# Mutating a nanobody against a Caudoviricetes tail protein

The target is a tail protein, or possibly one domain of it, from an unclassified Caudoviricetes virus.

Target sequence: MIKINGNEILKQPTSYNDDPETIKTDSFAIDGTIERQKYPDKKRVKLSYDRATPELVRYFKDLENQAQITFENNESVWGLLSFTGLITDFSVSEYRRGGDLLTELDVTIREF

Starting nanobody, numbered sequentially: EVQLVESGGGLVQAGGSLRLSCVASGISDGLKIMAWYRQPPGNERDWVATIKNGYISYADSVKGRFTVSRDNAKNTLYLQMNSLEPEDTATYYCWDFNREIWGQGTLVTVSS

Co-folded model of the target and the binder:
């Protein structure tokens, strides 16, 4: 079950990705060499919907307007996924097919 | 090339104040989702605060003592630190969520 701010997500995503993000932060040392710093892996979740209702779009738009959300998924293959962060990407694509309006929605949530 | 440069760190006694700056260079579309982190000596990098669309979140340990602001005309992020405690001793980093880049950090030392 996916929860945002302690509440079950409005609709299960069509596609879900919570693979651990490997952070590769390259910087230049004083001698000009590239130095890769190791940081704790930051949790990142991508939720994709191939058909989103206006209600679902508004749901995520309201969450996107928040500076902070909590995310939980107790069905991740890695066990309980839980973190505090925010929505960093929110994209909506609309198109018509056979007179129907079809809306795709992608949401990225990142740990602080 | 986009770069973040922190400044304003130094030595201060407990109860004192410091103001940190993070200047972003090489950008044309402005700052969007920005954050401050800190890394105490020998410890992992911890989240301090995030600013998104004028909304700001703070870690509980700094709430009420630290204030984030930014100057969009100068592409500069600020961290005003008041009522400093020895536990605030750390290297402070700014982070750009959209570009996924870190600054080089500025050291803050708070003495008893």
């Amino acid at each position: 079950m996916i929860k945002i701010n302690g509440n079950e997500i409005l609709k299960q995503p069509t596609s879900y990705n919570d693979d651990p993000e490997t952070i590769k932060t390259d910087s230049f040392a004083i001698d000009g060499t590239i130095e890769r710093q190791k940081y704790p892996d930051k949790k990142r979740v991508k939720l994709s919907y191939d058909r989103a209702t206006p209600e679902l779009v508004r749901y995520f738009k309201d969450l996107e307007n928040q500076a902070q959300i909590t995310f939980e998924n107790n069905e991740s293959v890695w066990g309980l996924l839980s973190f505090t962060g925010l929505i960093t990407d929110f994209s909506v694509s609309e198109y018509r097919r056979g007179g129907d309006l079809l809306t795709e929605l992608d949401v990225t949530i990142r740990e602080f | 090339e986009v770069q973040l440069v922190e400044s304003g760190g130094g030595l201060v006694q407990a109860g004192g104040s410091l103001r940190l700056s993070c200047v972003a260079s090489g950008i044309s579309d402005g700052l969007k989702i920005m954050a401050w982190y800190r890394q105490p000596p020998g410890n992992e990098r911890d989240w301090v605060a995030t600013i998104k669309n004028g909304y700001i979140s703070y870690a509980d340990s700094v709430k009420g003592r630290f204030t984030v602001s930014r100057d969009n005309a100068k592409n500069t992020l600020y961290l005003q630190m008041n009522s400093l405690e020895p536990e605030d001793t750390a290297t402070y980093y700014c982070w750009d969520f959209n570009r996924e880049i870190w600054g080089q950090g500025t050291l803050v030392t708070v003495s008893s």

All structures and effects described here come from computational prediction and may not reflect real binding.

## Tyr55 to Arg, Phe97 to Ala

Consider Tyr55 to Arg with Phe97 to Ala, a pair predicted to worsen binding greatly. In the template, the best design so far, Tyr55 rests on target Ala67, while Phe97 in CDR3 lies against target Leu86, Thr88, Arg110 and Phe112. The mutant has no reliable pose. Losing so well-connected a ring is a plausible cause, though Arg55 may contribute.

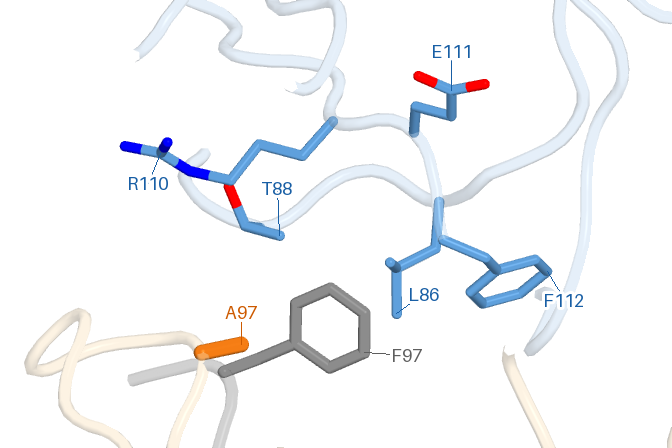
Phe97 to Ala near target Leu86, Thr88, Arg110 and Phe112, with the old side chain gray, the new one orange and target residues blue. Here and below, any dashes link polar atoms that lie close in one sampled model; the discussion ignores those that don't recur across predictions.

## Ser57 to Asn, Asn98 to Ser

It would seem that Ser57 to Asn with Asn98 to Ser leaves predicted affinity far lower. Ser57 in CDR2 hydrogen-bonds to the backbone of target Ala67, whereas Asn98 only grazes target Thr88. The mutant cannot be placed with confidence, perhaps because the larger asparagine fits poorly at 57.

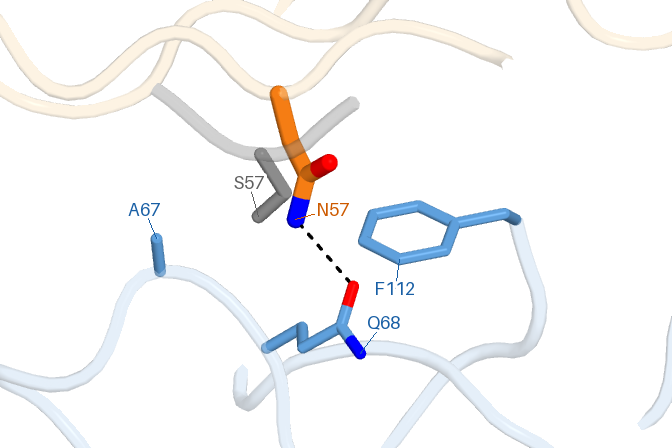
Ser57 to Asn beside target Ala67, Gln68 and Phe112.

## Thr50 to Ala, Asn98 to Leu

With Thr50 to Ala and Asn98 to Leu, modelled target engagement improves, and this mutant becomes the template. Ala50 in CDR2 still meets target Phe112, and Leu98 remains marginal at target Thr88. Binder Lys52 and Ser57 gain packing on target Ala67, while Ile33 leaves target Thr88 and Lys52 leaves target Leu86. A smaller residue at 50 may let CDR2 settle differently, but neither mutation is tested alone.

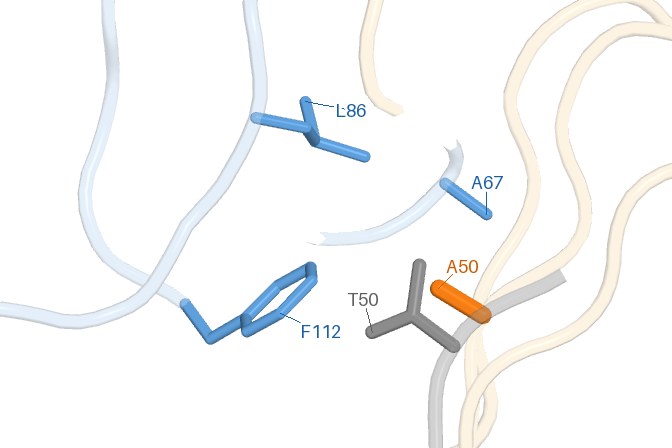
Thr50 to Ala with target Ala67, Leu86 and Phe112.

## Ile33 to Ala, Leu98 to Asp

For Ile33 to Ala with Leu98 to Asp, the computed verdict is detrimental. Ile33 in CDR1 covers target Leu86, but neither new residue keeps a steady contact. Binder Lys52 also stops packing on target Glu64, and Phe97 loses its backbone hydrogen bond to target Arg110. Alanine is probably too short to reach this strand.

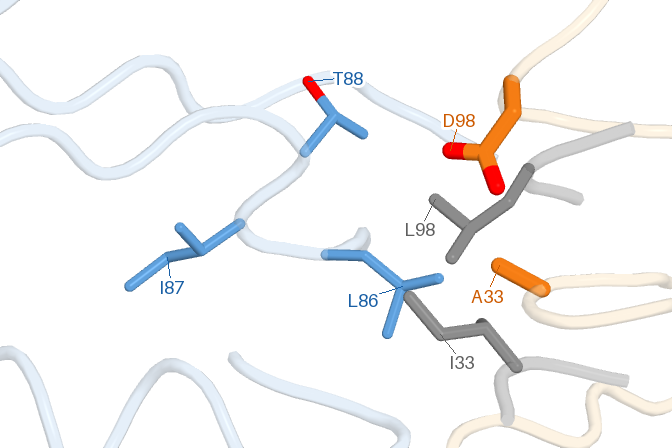
Ile33 to Ala and Leu98 to Asp near target Leu86, Ile87 and Thr88.

## Ile33 to Lys, Ser57 to Asn

Compared with the template, the binder carrying Ile33 to Lys and Ser57 to Asn shows a large predicted loss of affinity. No dependable pose remains. Lysine would bring a charge to the greasy target Leu86, and asparagine again replaces the serine that bonds to target Ala67. Either could be responsible.

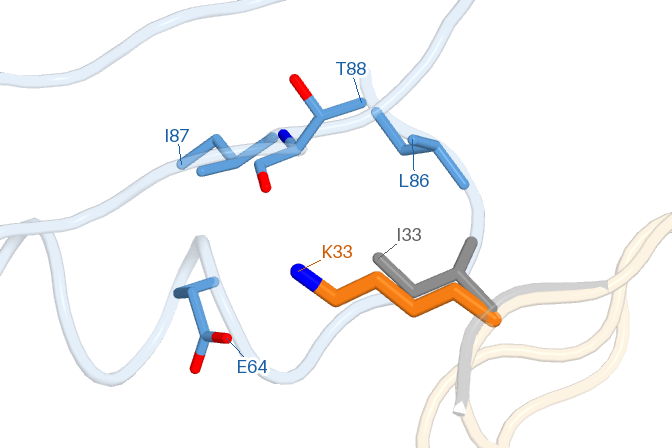
Ile33 to Lys, laid onto the template's pose, near target Glu64, Leu86, Ile87 and Thr88.

## Asn53 to Arg, Tyr55 to Leu

Binding under Asn53 to Arg and Tyr55 to Leu is predicted to improve, and both CDR2 mutations enter the template. Asn53 hardly reaches the target helix, whereas Arg53 forms a salt bridge with target Glu64 and a hydrogen bond to target Asn65. Tyr55 now lies on target Asn65; its replacement also covers target Gln66 and Ala67. Charge pairing and a closer fit may both help, even though binder Glu100 ends up near the like-charged target Glu21.

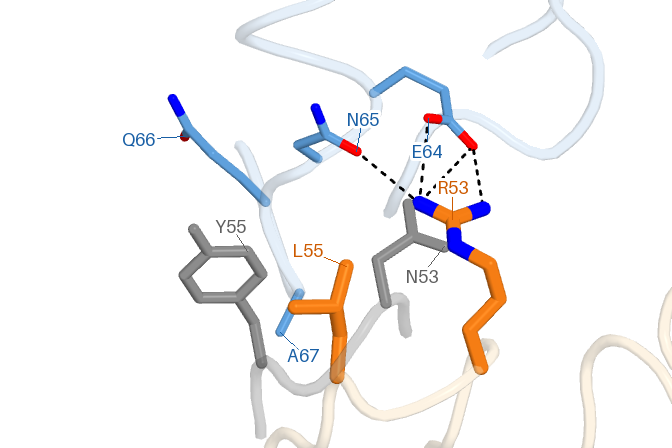
Tyr55 to Leu and Asn53 to Arg along target Glu64, Asn65, Gln66 and Ala67.

## Lys52 to Arg, Tyr58 to Leu

Now take Lys52 to Arg with Tyr58 to Leu, which is expected to weaken binding. Arg52 keeps the lysine's hydrogen bonds to the backbone of target Glu64 and Ile87, but loses its salt bridge to Glu64 and its packing on target Leu86. The pose shifts, and binder Arg53 loses its salt bridge too. Position 58 only brushes target Gln68 either way, which suggests that arginine's broader tip is the difficulty.

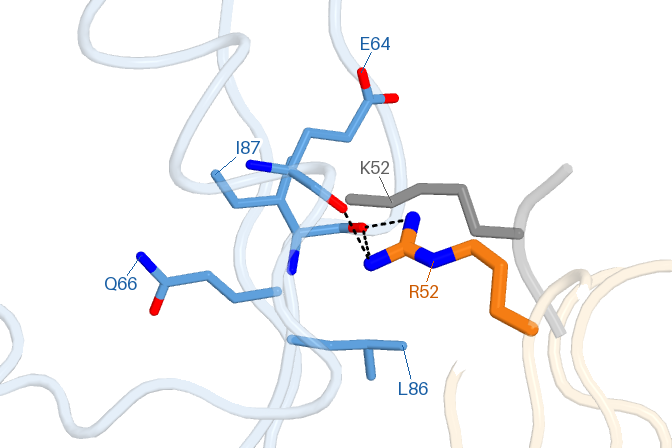
Lys52 to Arg among target Glu64, Gln66, Leu86 and Ile87.

## Arg53 to His, Ile56 to Tyr

Arg53 to His with Ile56 to Tyr appears to leave modelled affinity lower. Histidine, shorter and mostly neutral, gives up the arginine's bonds to target Glu64 and Asn65, and binder Lys52 also loses its salt bridge. Position 56 stays peripheral to target Ala67, so lost charge pairing is the likelier explanation.

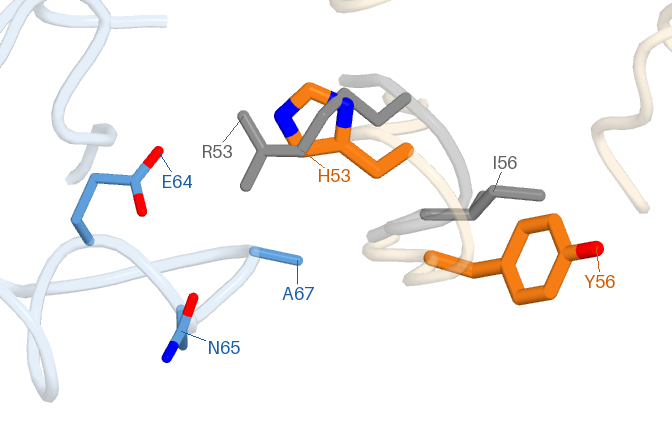
Arg53 to His and Ile56 to Tyr near target Glu64, Asn65 and Ala67.

## Ile56 to Val, Glu100 to Val

Under Ile56 to Val and Glu100 to Val, predicted engagement is comparable to that of the template, which is retained. Val100 in CDR3 trades a salt bridge with target Arg110 for packing on target Glu21 and Ile23, and removes the like-charge pairing. Binder Tyr37 gains hydrogen bonds to target Lys42 and Phe112, while Phe97 loses its bond to Arg110. With position 56 still marginal, these changes may cancel.

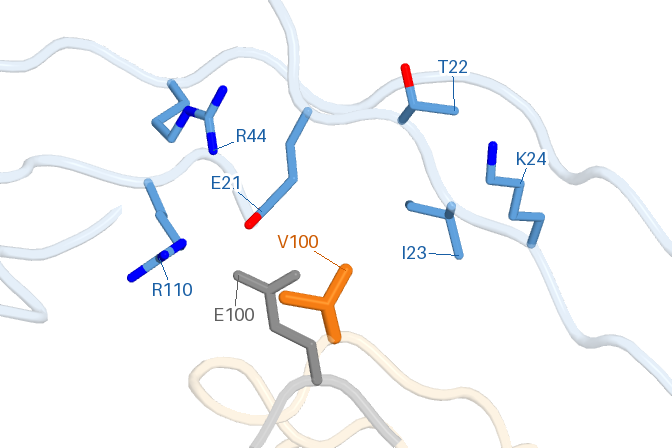
Glu100 to Val with target Glu21, Ile23, Arg44 and Arg110.

## Leu55 to Phe, Leu98 to Phe

The mutant with Leu55 to Phe and Leu98 to Phe is computed to be a step back. Phe55 keeps target Asn65 but leaves target Gln66 and Ala67, and Phe98 makes no lasting contact. A flat ring seems to follow this stretch less well than leucine does.

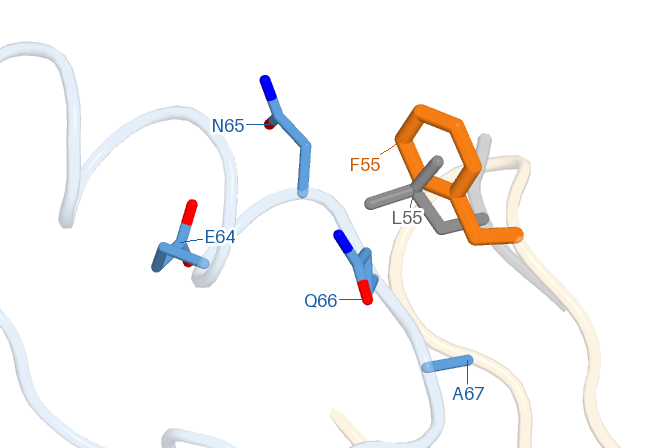
Leu55 to Phe beside target Asn65, Gln66 and Ala67.

## Leu55 to Trp, Ser57 to Thr

Relative to the template, the binder carrying Leu55 to Trp and Ser57 to Thr shows a steep drop in predicted affinity. Trp55 misses target Gln66. Thr57 no longer rests on target Ala67, but hydrogen-bonds to target Gln68 and touches target Phe112. These contacts do not explain so large a drop, although added bulk at both positions might.

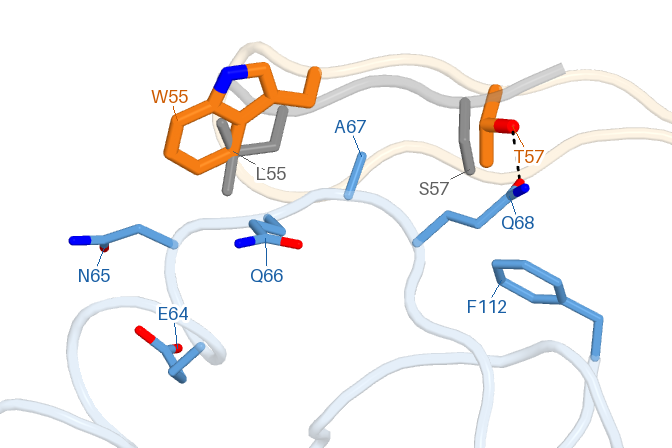
Ser57 to Thr and Leu55 to Trp near target Asn65, Ala67, Gln68 and Phe112.

## Arg53 to Lys, Tyr58 to Lys

Binding with Arg53 to Lys and Tyr58 to Lys is expected to be impaired. Lys53 preserves the salt bridge with target Glu64 but not the hydrogen bond to target Asn65, and Lys58 loses a faint contact with target Gln68. Arginine's forked tip may matter because it can serve two partners at once.

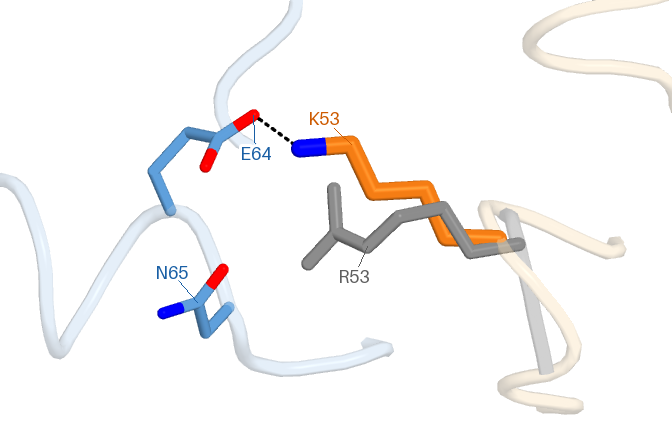
Arg53 to Lys at target Glu64 and Asn65, with the template laid onto the mutant's pose.

## Lys52 to Phe, Glu100 to Asp

Consider Lys52 to Phe with Glu100 to Asp, which in the model damages binding severely. No convincing pose emerges. Phenylalanine cannot supply the lysine's hydrogen bonds or its charge pairing with target Glu64. Aspartate may fall short of target Arg110, but that salt bridge looked dispensable with Val100, so suspicion falls mainly on position 52.

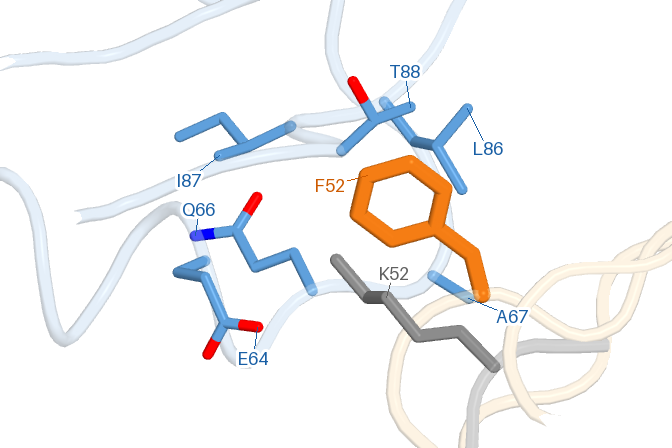
Lys52 to Phe, laid onto the template's pose, near target Glu64, Leu86 and Ile87.

## Ser28 to Thr, Ser57 to Asn

It would seem that Ser28 to Thr with Ser57 to Asn leaves computed affinity much lower. Asn57 hydrogen-bonds to target Gln68 but gives up the serine's packing on target Ala67. Position 28 in CDR1 has no steady contact before or after, so asparagine is again the likely cause. A new hydrogen bond need not make a better design.

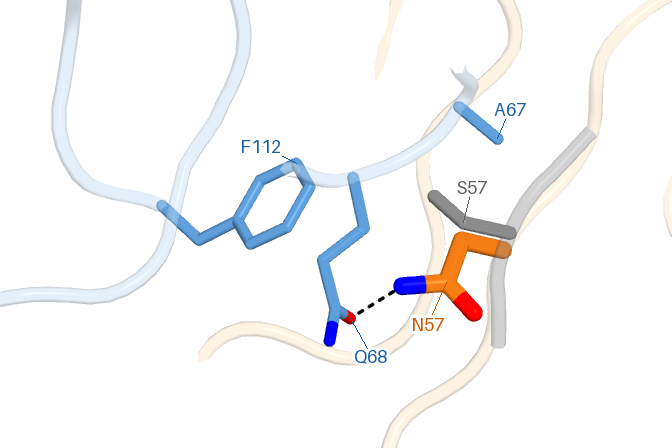
Ser57 to Asn with target Ala67, Gln68 and Phe112.

## Gly54 to Asp, Ser57 to Ala

With Gly54 to Asp and Ser57 to Ala, predicted engagement is improved, and both are carried into the template. Ala57 stays on target Ala67 and exchanges target Gln68 for Phe112, a nonpolar setting that should suit a methyl group. Position 54 makes no steady target contact in either form, though it could influence the shape of CDR2.

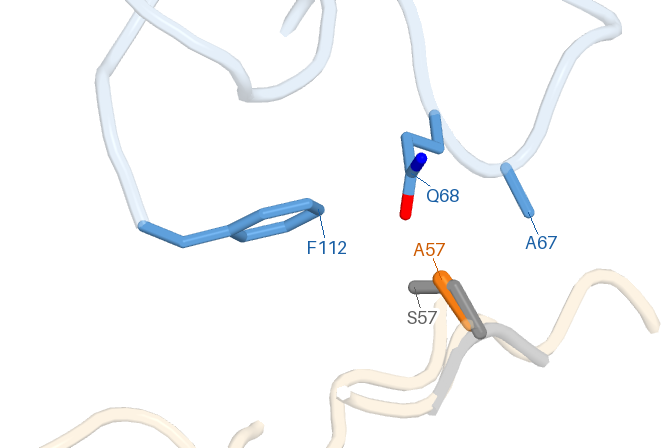
Ser57 to Ala beside target Ala67, Gln68 and Phe112.

## Lys52 to Phe, Leu55 to His

For Lys52 to Phe with Leu55 to His, the predicted verdict is strongly detrimental. As before with Phe52, the pose is unresolved. The lysine's bonds to target Glu64 and Ile87 cannot form, and a polar ring replaces the leucine lying along target Asn65 to Ala67. Both may contribute.

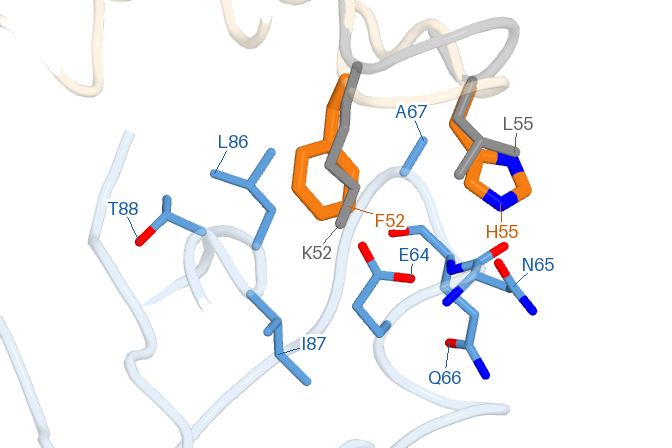
Lys52 to Phe and Leu55 to His, laid onto the template's pose, near target Glu64, Asn65, Ala67 and Ile87.

## Leu55 to Tyr, Ala57 to Asn

Against the template, the binder carrying Leu55 to Tyr and Ala57 to Asn shows a major loss of modelled affinity, with no trustworthy pose. Tyr55 is compatible with a pose in the starting design, whereas every Asn57 mutant fares very poorly. That points to crowding near target Ala67 and Phe112.

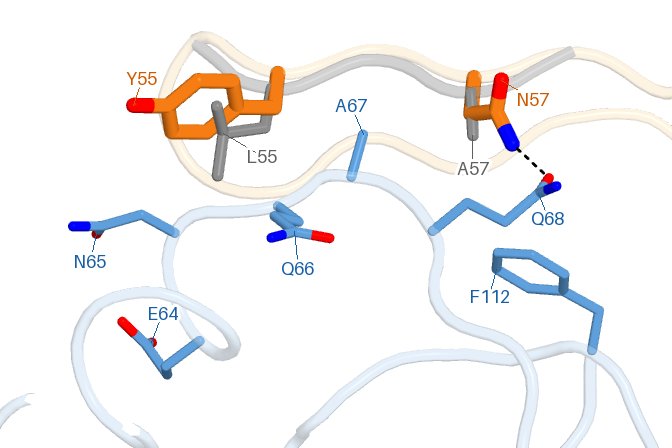
Leu55 to Tyr and Ala57 to Asn near target Asn65, Ala67, Gln68 and Phe112.

## Ala50 to Ser, Leu55 to Ile

Binding under Ala50 to Ser and Leu55 to Ile is predicted to weaken. Ser50 only skims target Phe112, and binder Phe97 loses its contact with that ring. Ile55 keeps target Asn65 and Ala67 but misses Gln66. An added hydroxyl and a repositioned branch may each loosen the fit.

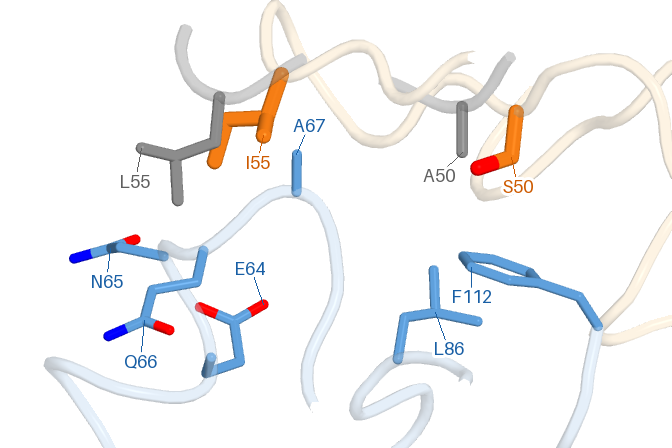
Leu55 to Ile and Ala50 to Ser near target Asn65, Gln66, Ala67 and Phe112.

## What the predictions favor

The best design carries Thr50 to Ala, Asn53 to Arg, Gly54 to Asp, Tyr55 to Leu, Ser57 to Ala and Asn98 to Leu. It has a confidently modelled interface and is predicted to bind far better than the starting nanobody.

Final sequence: EVQLVESGGGLVQAGGSLRLSCVASGISDGLKIMAWYRQPPGNERDWVAAIKRDLIAYADSVKGRFTVSRDNAKNTLYLQMNSLEPEDTATYYCWDFLREIWGQGTLVTVSS

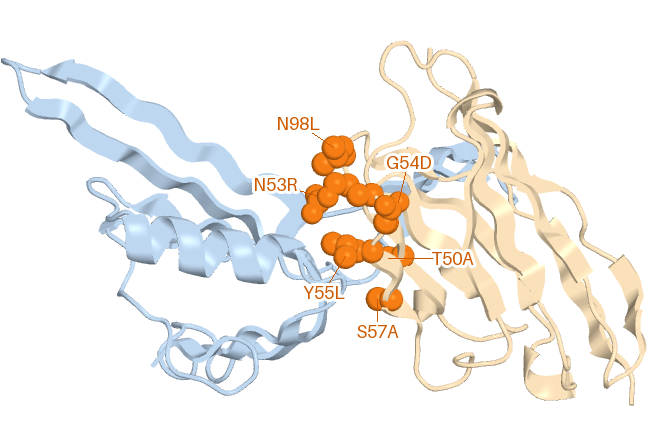
The final complex, with the target pale blue, the binder pale orange and mutated side chains as orange spheres.

The predictions favor a largely nonpolar cradle for target Phe112, built from binder Tyr37, Trp47 and Phe97, with small alanines at 50 and 57. Binder Phe97 also reaches target Leu86 and Arg110, while Ile33 rests on target Thr88.

Around target Glu64 they favor two specific positive residues: lysine at binder position 52, which also bonds to the target backbone, and arginine at 53, which also reaches target Asn65. Leucine at 55 best follows target Asn65 to Ala67. At the edge, binder Glu100 or Val100 appears acceptable.

They disfavor asparagine or threonine at binder position 57, rings at 55, and replacing Ile33, Lys52, Arg53 or Phe97. Because every mutant changes two residues, these preferences remain inferences.